An arginine flanked by a glutamine and a glutamate marks the binding site on Replication factor A protein 3 from Sordariomycetes. These residues lie on strands, and the site extends over neighbouring loops and part of a helix. The binder is a nanobody, and each candidate is made from and compared with the baseline, the best design at that point. All structures and binding effects described here are computed rather than measured.

Target sequence: MEPISTPRVSGRYIESYINKNVMIVGKVIQVRGTEALIDADGQISINLTAQEHLTPGNACQIIGKVNTDLSIKVLTSKDLGDNVDYNVVQSVVDATQQYREMFVFDN

Starting nanobody: QVQLQESGGGLVQAGGSLRLSCTTSGFVDSVAKVSWFRQAPGEEREFVGRIWNDVGATRYADSVKGRFTISRDNAKNTFYLQMNSLKTEDTAVYYCAAKLWDEPDEYWGQGTQVTVSS

Folding the sequences together gives this model.
């Protein structure tokens, strides 16, 4: 199986991923213009394009590249609705990060 | 255009405190976020913290969390960086940058020097 190219992160891990593509799930707090704010174990700023469909109050999944200011420039987004258990989300992120080095192999 | 000016830098002993100001030339309501960065000689610019203007949410780099606080004063179009428990490794030129809601560009100040002596 190929290595994971889009690791799952949250606020506590994002500093390790500057300039890398990540996947993050969080609660949409505000969307205005080309900027959005989500809560994903801390407040994360998202730089939007014209293609995103984010709804304040809902969960979203963002795939994007981490900027040096720890914001994420969006590549894709998905609305996950209002019935997401954020404790489960964080537990999956923590588990993935704990075993991250065990998944690396090469090609 | 929007202009930013940092002030409040200077020389301070380790363990001390200093407050930087970032004054904007426009209405604060047009600003989506203000970020603080720092750059020591020979190093890349590093993120310090950010305030999301509308709701006041903040985020800090791990290296300064618990010691630095960002706030704002709407009446003065000014954002502040309060730096407590300063360490010699905090020595750098500090910059503020602003992103507006409806524009792609960031606006940067010219920087203010902070020097922490042991």
């Amino acid at each position: 199986m190929e290595p994971i190219s889009t690791p799952r992160v949250s606020g506590r891990y994002i500093e390790s991923y500057i300039n890398k593509n990540v996947m993050i799930v969080g609660k949409v707090i505000q969307v205005r213009g080309t900027e959005a704010l989500i809560d994903a174990d801390g407040q994360i700023s998202i730089n939007l394009t014209a293609q995103e469909h984010l709804t304040p109050g809902n969960a979203c999944q963002i795939i994007g590249k981490v900027n040096t200011d720890l914001s994420i420039k969006v590549l894709t987004s998905k609305d996950l609705g209002d019935n997401v258990d954020y404790n489960v989300v964080q537990s999956v992120v923590d588990a993935t990060q704990q075993y991250r080095e065990m998944f690396v192999f090469d090609n | 255009q929007v202009q930013l000016q940092e002030s409040g830098g200077g020389l301070v002993q380790a363990g001390g405190s200093l407050r930087l100001s970032c004054t904007t030339s426009g209405f604060v309501d047009s600003v989506a976020k203000v970020s603080w960065f720092r750059q020591a000689p020979g190093e890349e610019r590093e993120f310090v913290g950010r305030i999301w203007n509308d709701v006041g949410a903040t985020r800090y780099a791990d290296s300064v969390k618990g010691r630095f606080t960002i706030s704002r004063d709407n009446a003065k179009n000014t954002f502040y960086l309060q730096m407590n428990s300063l360490k010699t490794e905090d020595t750098a030129v500090y910059y503020c940058a602003a992103k507006l809601w409806d524009e792609p560009d960031e606006y940067w100040g010219q920087g203010t020097q902070v020097t922490v002596s042991s």

Numbering is sequential along each chain and follows no antibody scheme.

## Candidate 1

D102E lengthens a CDR3 aspartate that only grazes target Gly33. Predicted affinity is essentially unchanged, and the baseline stays. Glu102 brushes target Gly33 and Thr34, apparently finding no partner for its charge.

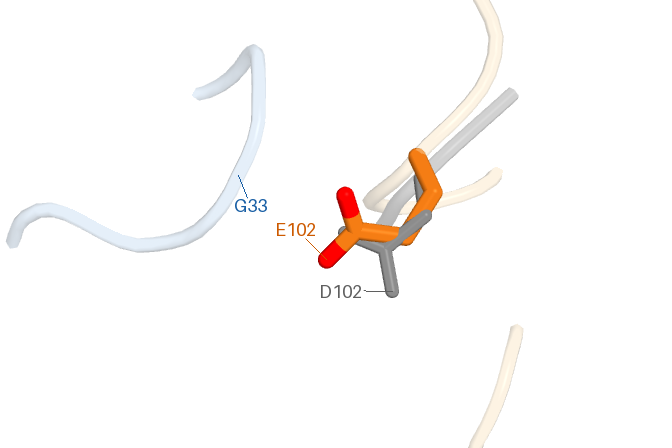
D102E beside target Gly33, with the old side chain gray, the new one orange and the target blue. Each close-up shows one of several predicted models, with close polar atoms joined by dashes; a bond that most other predictions lack is treated as absent in the text.

## Candidate 2

S35Y+D54Y replaces CDR1 Ser35, in faint contact with target Asp69, and CDR2 Asp54, which rests against and hydrogen-bonds to target Gln30 and forms a salt bridge with Arg32. The pair comes out far behind in the prediction. No reliable complex is modelled, and either the lost charge or the added bulk could be responsible.

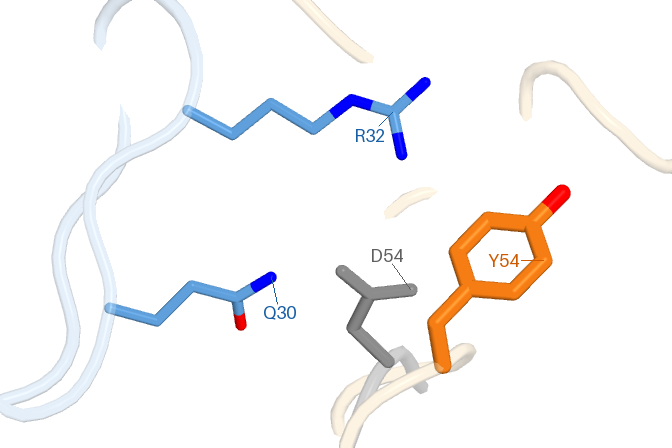
D54Y with target Gln30 and Arg32.

## Candidate 3

T58D+R59N alters adjacent CDR2 residues. Thr58 has no persistent contact, while Arg59 hydrogen-bonds to the backbone of target Gly11 and lies against Leu70. Predicted affinity decreases sharply, and the binding geometry becomes uncertain. Asparagine is probably too short to replace the arginine's bond, although Asp58 may also contribute.

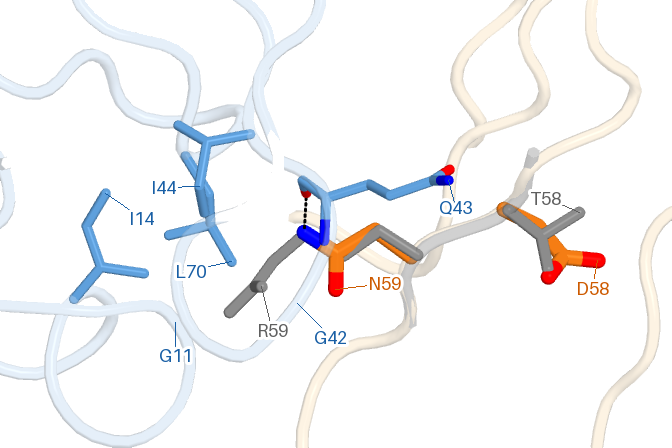
T58D+R59N with target Gly11, Gln43, Ile44 and Leu70.

## Candidate 4

K33R+S35Y+D54Y combines the tyrosines of candidate 2 with a mutation of CDR1 Lys33, which pairs with target Glu35 and hydrogen-bonds to Ser45. The predicted effect is strongly negative, again without a dependable structure. Arg33 evidently does not compensate for the tyrosines, and its own effect is unresolved.

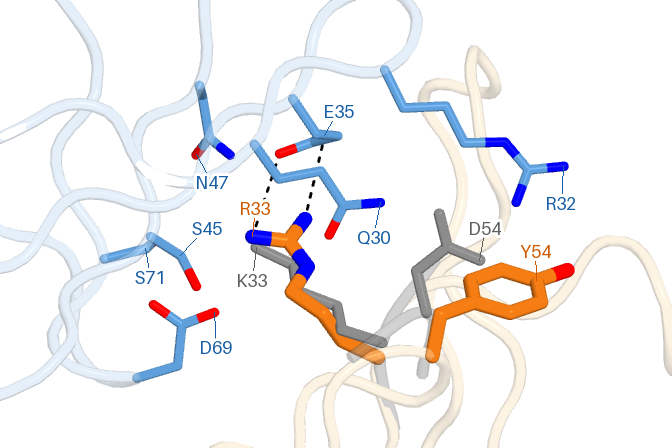
K33R and D54Y with target Gln30, Arg32, Glu35 and Ser45.

## Candidate 5

V55A+D102G trims CDR2 Val55, which skims target Gln30 and Leu37, and CDR3 Asp102, near target Gly33. This is a much poorer predicted binder and cannot be placed reliably. Such light contacts do not explain the loss, though a change in loop shape or flexibility might.

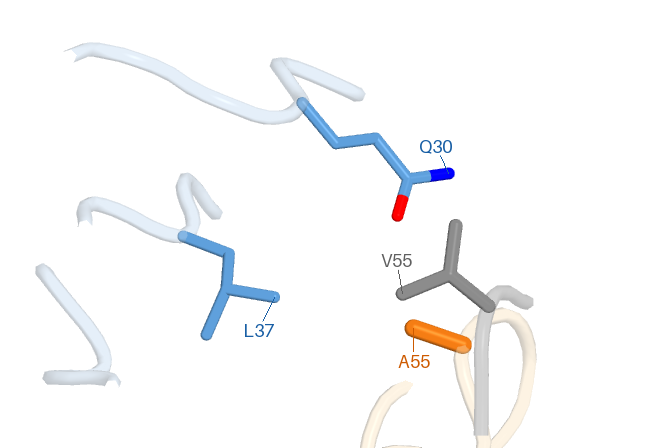
V55A with target Gln30 and Leu37.

## Candidate 6

D54G+W101F removes the CDR2 carboxylate that engages target Gln30 and Arg32. It also shrinks CDR3 Trp101, which leans on target Arg32 and Glu35 and shares a backbone hydrogen bond with Thr34. The combination is predicted to weaken binding greatly. No clear binding mode emerges, and loss of the Asp54 salt bridge is one plausible cause.

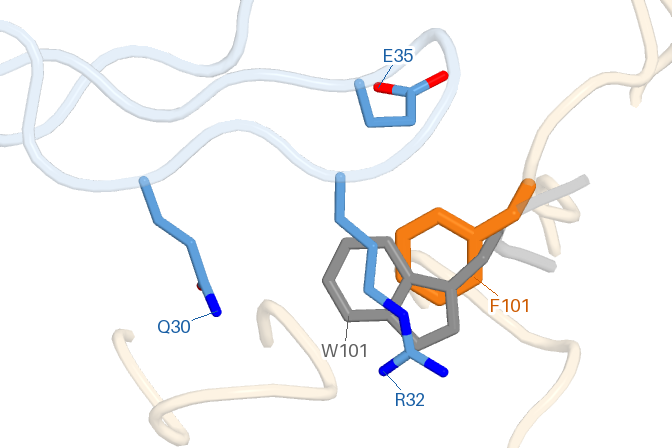
W101F with target Gln30, Arg32 and Glu35.

## Candidate 7

D102Y puts an aromatic ring where the CDR3 aspartate just reaches target Gly33. Predicted affinity increases, and this becomes the baseline. Tyr102 settles against Gly33, and binder Ala32 gains contact with target Glu35. Glycine leaves its backbone exposed, which probably suits a flat ring better than either acidic side chain.

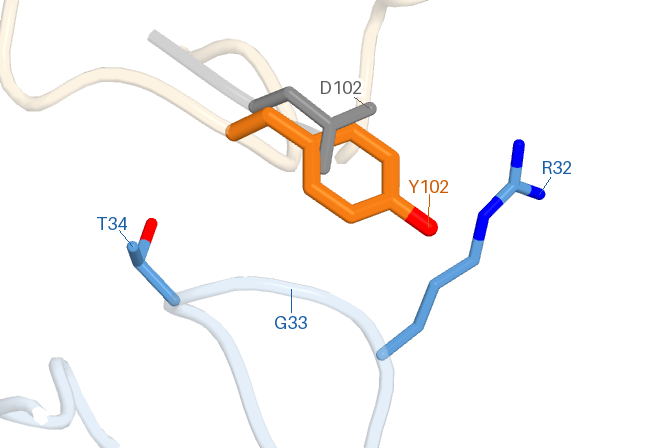
D102Y with target Arg32, Gly33 and Thr34.

## Candidate 8

N53R+W101E changes CDR2 Asn53, which has no lasting contact, and the CDR3 tryptophan lying against target Arg32 and Glu35. The candidate comes out ahead in the prediction, and both mutations are carried forward.

Glu101 keeps the backbone bonds to target Thr34 and adds a salt bridge to Arg32, an arginine that now also meets binder Ala32 and the Val31 backbone. Binder Arg50 replaces Lys33 in bonding to target Ser45, while Lys33 loses a salt bridge to target Asp69 and Trp52 a hydrogen bond to target Gln30. The new charge pair may outweigh these losses and any repulsion between Arg53 and target Arg32, but neither mutation is tested alone.

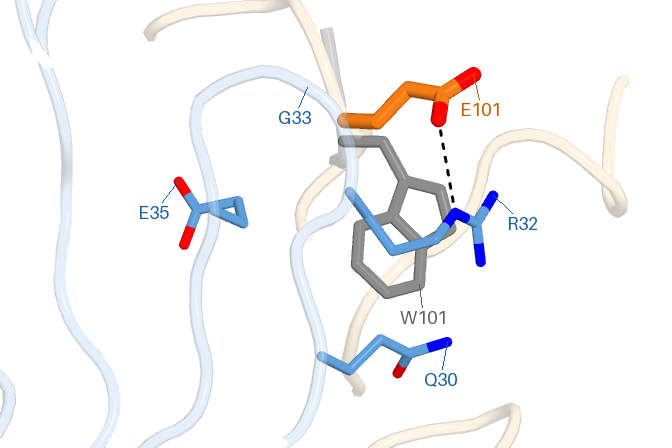
W101E with target Gln30, Arg32, Gly33 and Glu35.

## Candidate 9

S30D+T58L+E101Y replaces CDR1 Ser30 and CDR2 Thr58, which brush target Arg32 and Gln43 respectively, and the CDR3 glutamate paired with Arg32. Predicted affinity decreases steeply. Tyr101 still lies against the arginine but cannot form a salt bridge, Asp30 finds no stable partner, and Leu58 remains peripheral. CDR1 also loses its hold on target Arg32, and new contacts elsewhere seem unable to offset the looser grip there.

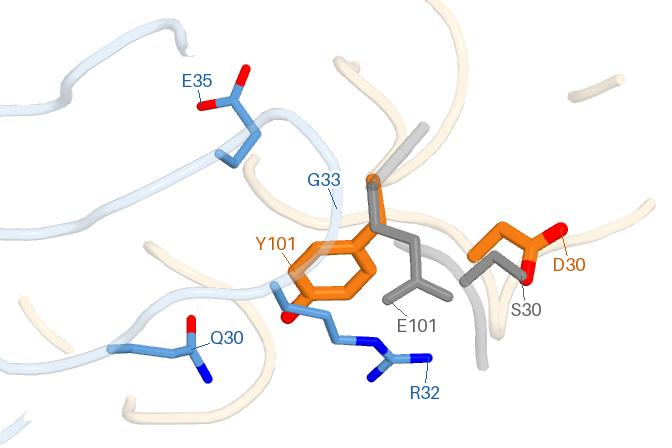
S30D and E101Y with target Gln30, Arg32, Gly33 and Glu35.

## Candidate 10

D29S+R59Y alters CDR1 Asp29, whose backbone bonds to target Arg32, and CDR2 Arg59, which bonds to the target Gly11 backbone and rests on Gly11 and Ile44. The predicted effect is negative. Ser29 preserves its backbone bond, whereas Tyr59 touches target Ile44 and Leu70 without bonding to Gly11. That missing bond is a likely cost, and binder Asp54 also loses its packing against target Gln30.

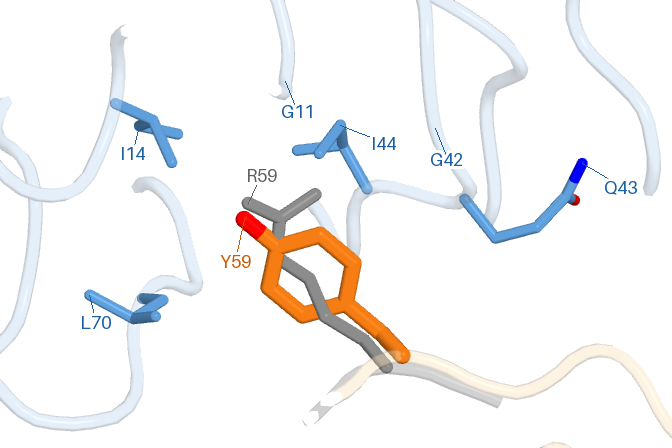
R59Y with target Gly11, Ile44 and Leu70.

## Candidate 11

W52L replaces the CDR2 tryptophan that spans target Gln30, Glu35, Ala36 and Leu37 and hydrogen-bonds to Ser45. This mutation alone gives a far poorer predicted binder, with no trustworthy placement. Leucine is hydrophobic too, but presumably cannot make up for the indole's breadth and hydrogen-bond donor.

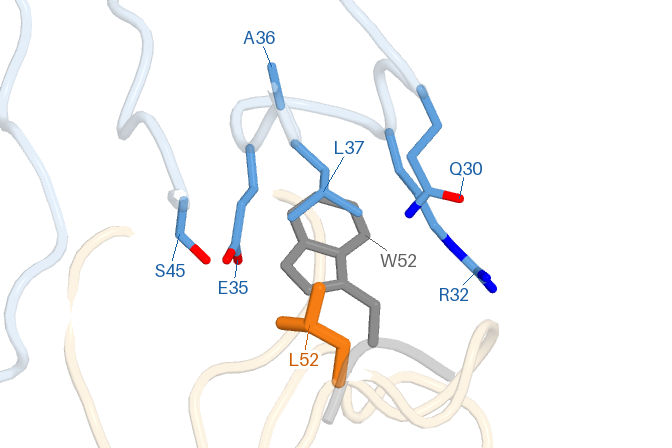
W52L with target Gln30, Glu35, Ala36, Leu37 and Ser45.

## Candidate 12

D54N turns the CDR2 carboxylate that binds target Gln30 and Arg32 into a neutral amide. It is predicted to weaken binding severely. Asn54 scarcely reaches either partner, and packing is lost between binder Ala32 and target Arg32 and between binder Trp52 and target Gln30. Since size hardly changes, the charge appears to matter.

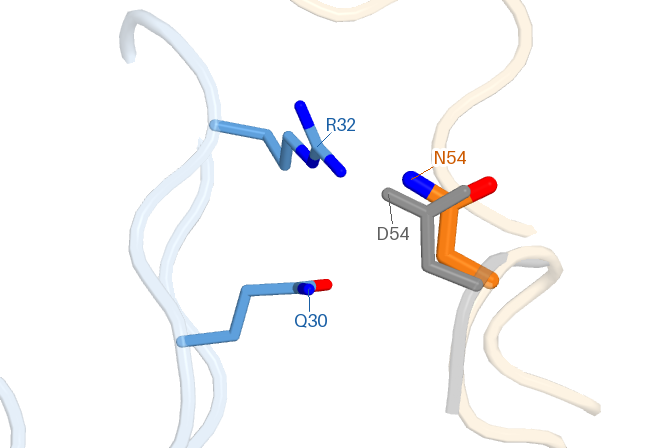
D54N with target Gln30 and Arg32.

## Candidate 13

D29F places a large hydrophobic group at the CDR1 position whose backbone bonds to target Arg32. The prediction is about level, so the baseline is retained. Phe29 makes the same bond, consistent with a contact that depends little on the side chain.

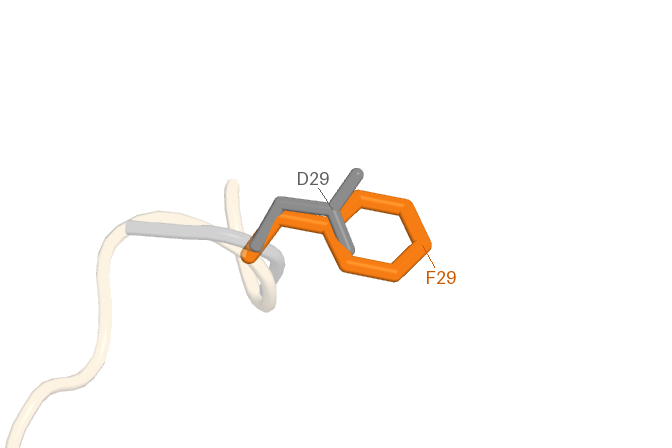
D29F, with no target residue close enough to draw.

## Candidate 14

W52F+R53Q changes the CDR2 tryptophan covering the target strands and its neighbour, which sits near the like charge of target Arg32. The pair finishes far behind in the prediction. Phe52 contacts target Ala36, Leu37 and Ser45 but gives up Gln30, Glu35 and the hydrogen bond. Binder Arg50 also loses its bond to target Ser45 and its salt bridge to Asp69. The smaller ring probably costs more than neutral Gln53 could recover.

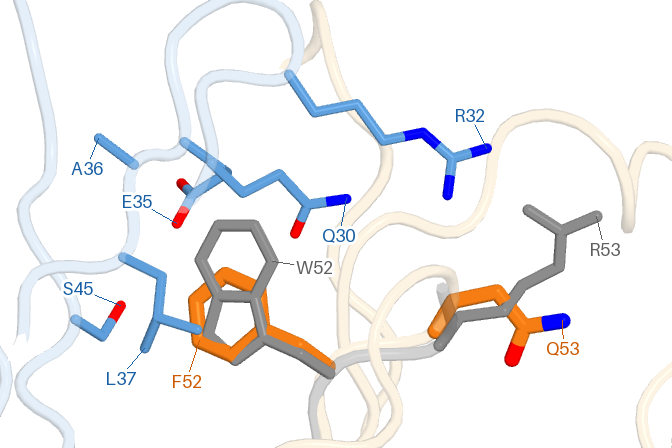
W52F+R53Q with target Gln30, Arg32, Glu35, Ala36, Leu37 and Ser45.

## Candidate 15

W52Y+R59S replaces the same tryptophan together with the arginine that reaches target Gly11 and Ile44. The predicted effect is large and negative, and the complex is too uncertain to assign contacts. Both a reduced ring surface and a shortened reach may contribute.

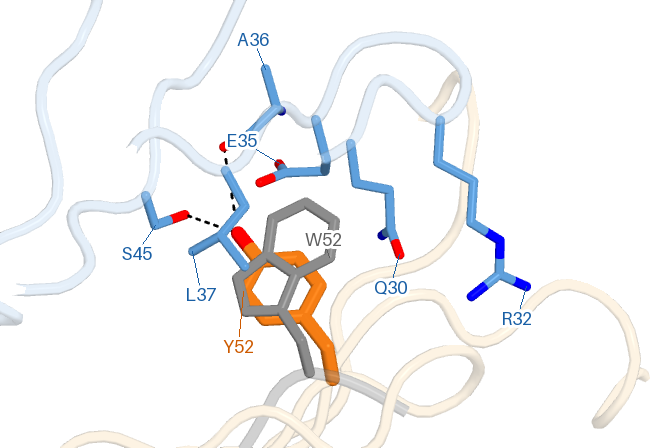
W52Y with target Gln30, Glu35, Ala36, Leu37 and Ser45.

## Candidate 16

T58N exchanges a CDR2 threonine in marginal contact with target Gln43. Predicted affinity decreases greatly. Asn58 packs against target Leu37 and Gln43, and binder Val55 against Leu37, yet Asp54 loses target Gln30 and Arg59 loses target Ile44. The branched threonine may hold CDR2 in the shape its neighbours need.

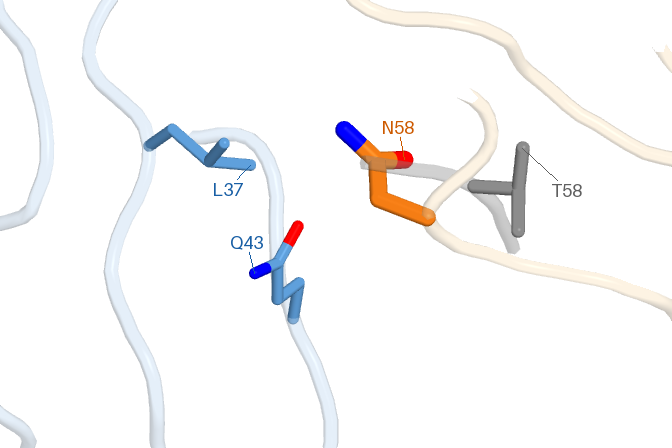
T58N with target Leu37 and Gln43.

## Candidate 17

L100R introduces a positive charge where CDR3 Leu100 grazes target Glu35. Predicted binding is much the same, and the mutation is not kept. Arg100 forms no salt bridge, so proximity to an acid seems insufficient. The backbone bonds from binder Glu101 to target Thr34 disappear without evident net cost.

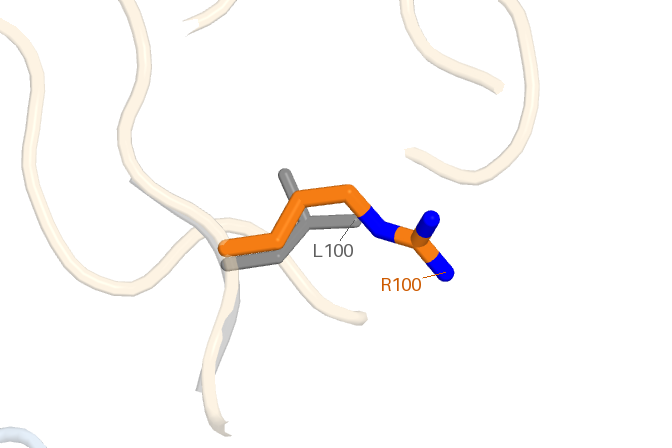
L100R, with no target residue near enough to show.

## Candidate 18

K33N+Y102R+E103K replaces the CDR1 lysine paired with target Glu35, the CDR3 tyrosine resting on target Gly33, and CDR3 Glu103, which has no regular contact. The set is predicted to strengthen binding and becomes the baseline.

Asn33 hydrogen-bonds to target Glu35, and binder Arg50 packs against target Ser45. Arg102 and Lys103 make no sustained contact, while Glu101 loses its bonds to target Thr34 and Asp54 its packing on target Gln30. These contacts do not readily explain the gain, and no single mutation can be credited.

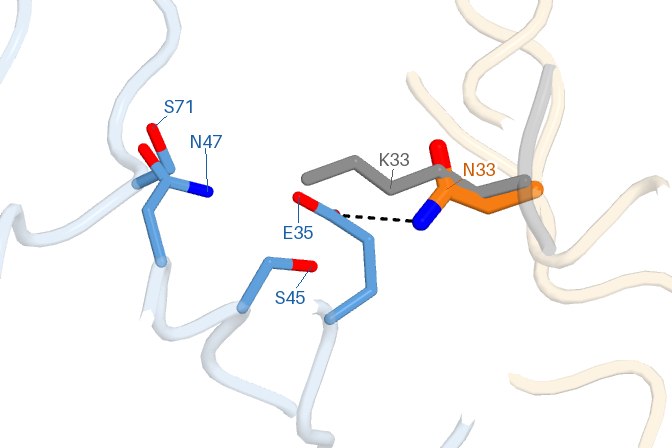
K33N with target Glu35, Ser45, Asn47 and Ser71.

## Candidate 19

R50K+D54E makes charge-preserving changes in CDR2. Arg50 touches target Ser45 and binds both the backbone and carboxylate of Asp69, while Asp54 engages target Gln30 and Arg32. The result is a much poorer predicted binder. Glu54 keeps the aspartate's interactions, but Lys50 retains only the salt bridge. CDR1 releases target Arg32, and binder Glu106 approaches the like-charged target Asp69. Side-chain geometry therefore seems to matter at one or both positions.

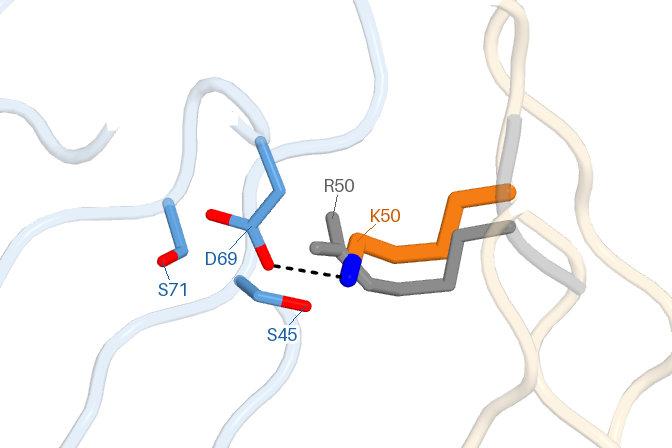
R50K with target Ser45, Asp69 and Ser71.

## What the predictions favor

Candidate 18 is the best design overall and a far better predicted binder than the start, from which it differs by K33N+N53R+W101E+D102R+E103K.

Final nanobody: QVQLQESGGGLVQAGGSLRLSCTTSGFVDSVANVSWFRQAPGEEREFVGRIWRDVGATRYADSVKGRFTISRDNAKNTFYLQMNSLKTEDTAVYYCAAKLERKPDEYWGQGTQVTVSS

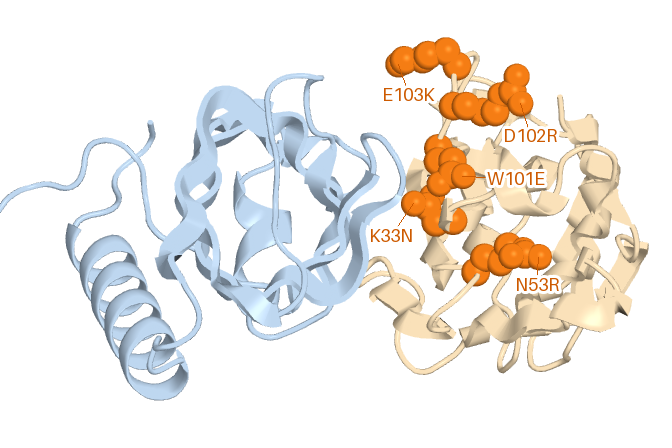
The final complex, with the target pale blue, the binder pale orange and side chains that differ from the start as orange spheres.

The predictions favor surrounding target Arg32 with acidic side chains at binder positions 54 and 101, supported by the CDR1 backbone. They also favor a broad tryptophan at position 52 across the target strands, and threonine at 58, possibly for loop shape. Single mutations support Trp52, Asp54 and Thr58. Evidence for Glu101, and for the arginines at 50 and 59 that reach the target backbone, comes only from combined mutations. Framework Phe37 and Phe47 cover the loop around target Asp69 but are untested.

Binder positions 29, 100 and 102 accept quite different side chains, and a neutral hydrogen-bonding residue at 33 can serve target Glu35, at least alongside the accompanying CDR3 mutations. The predictions argue against shrinking Trp52, neutralizing Asp54, replacing the arginines at 50 and 59, or assuming that a conservative mutation in CDR2 is harmless.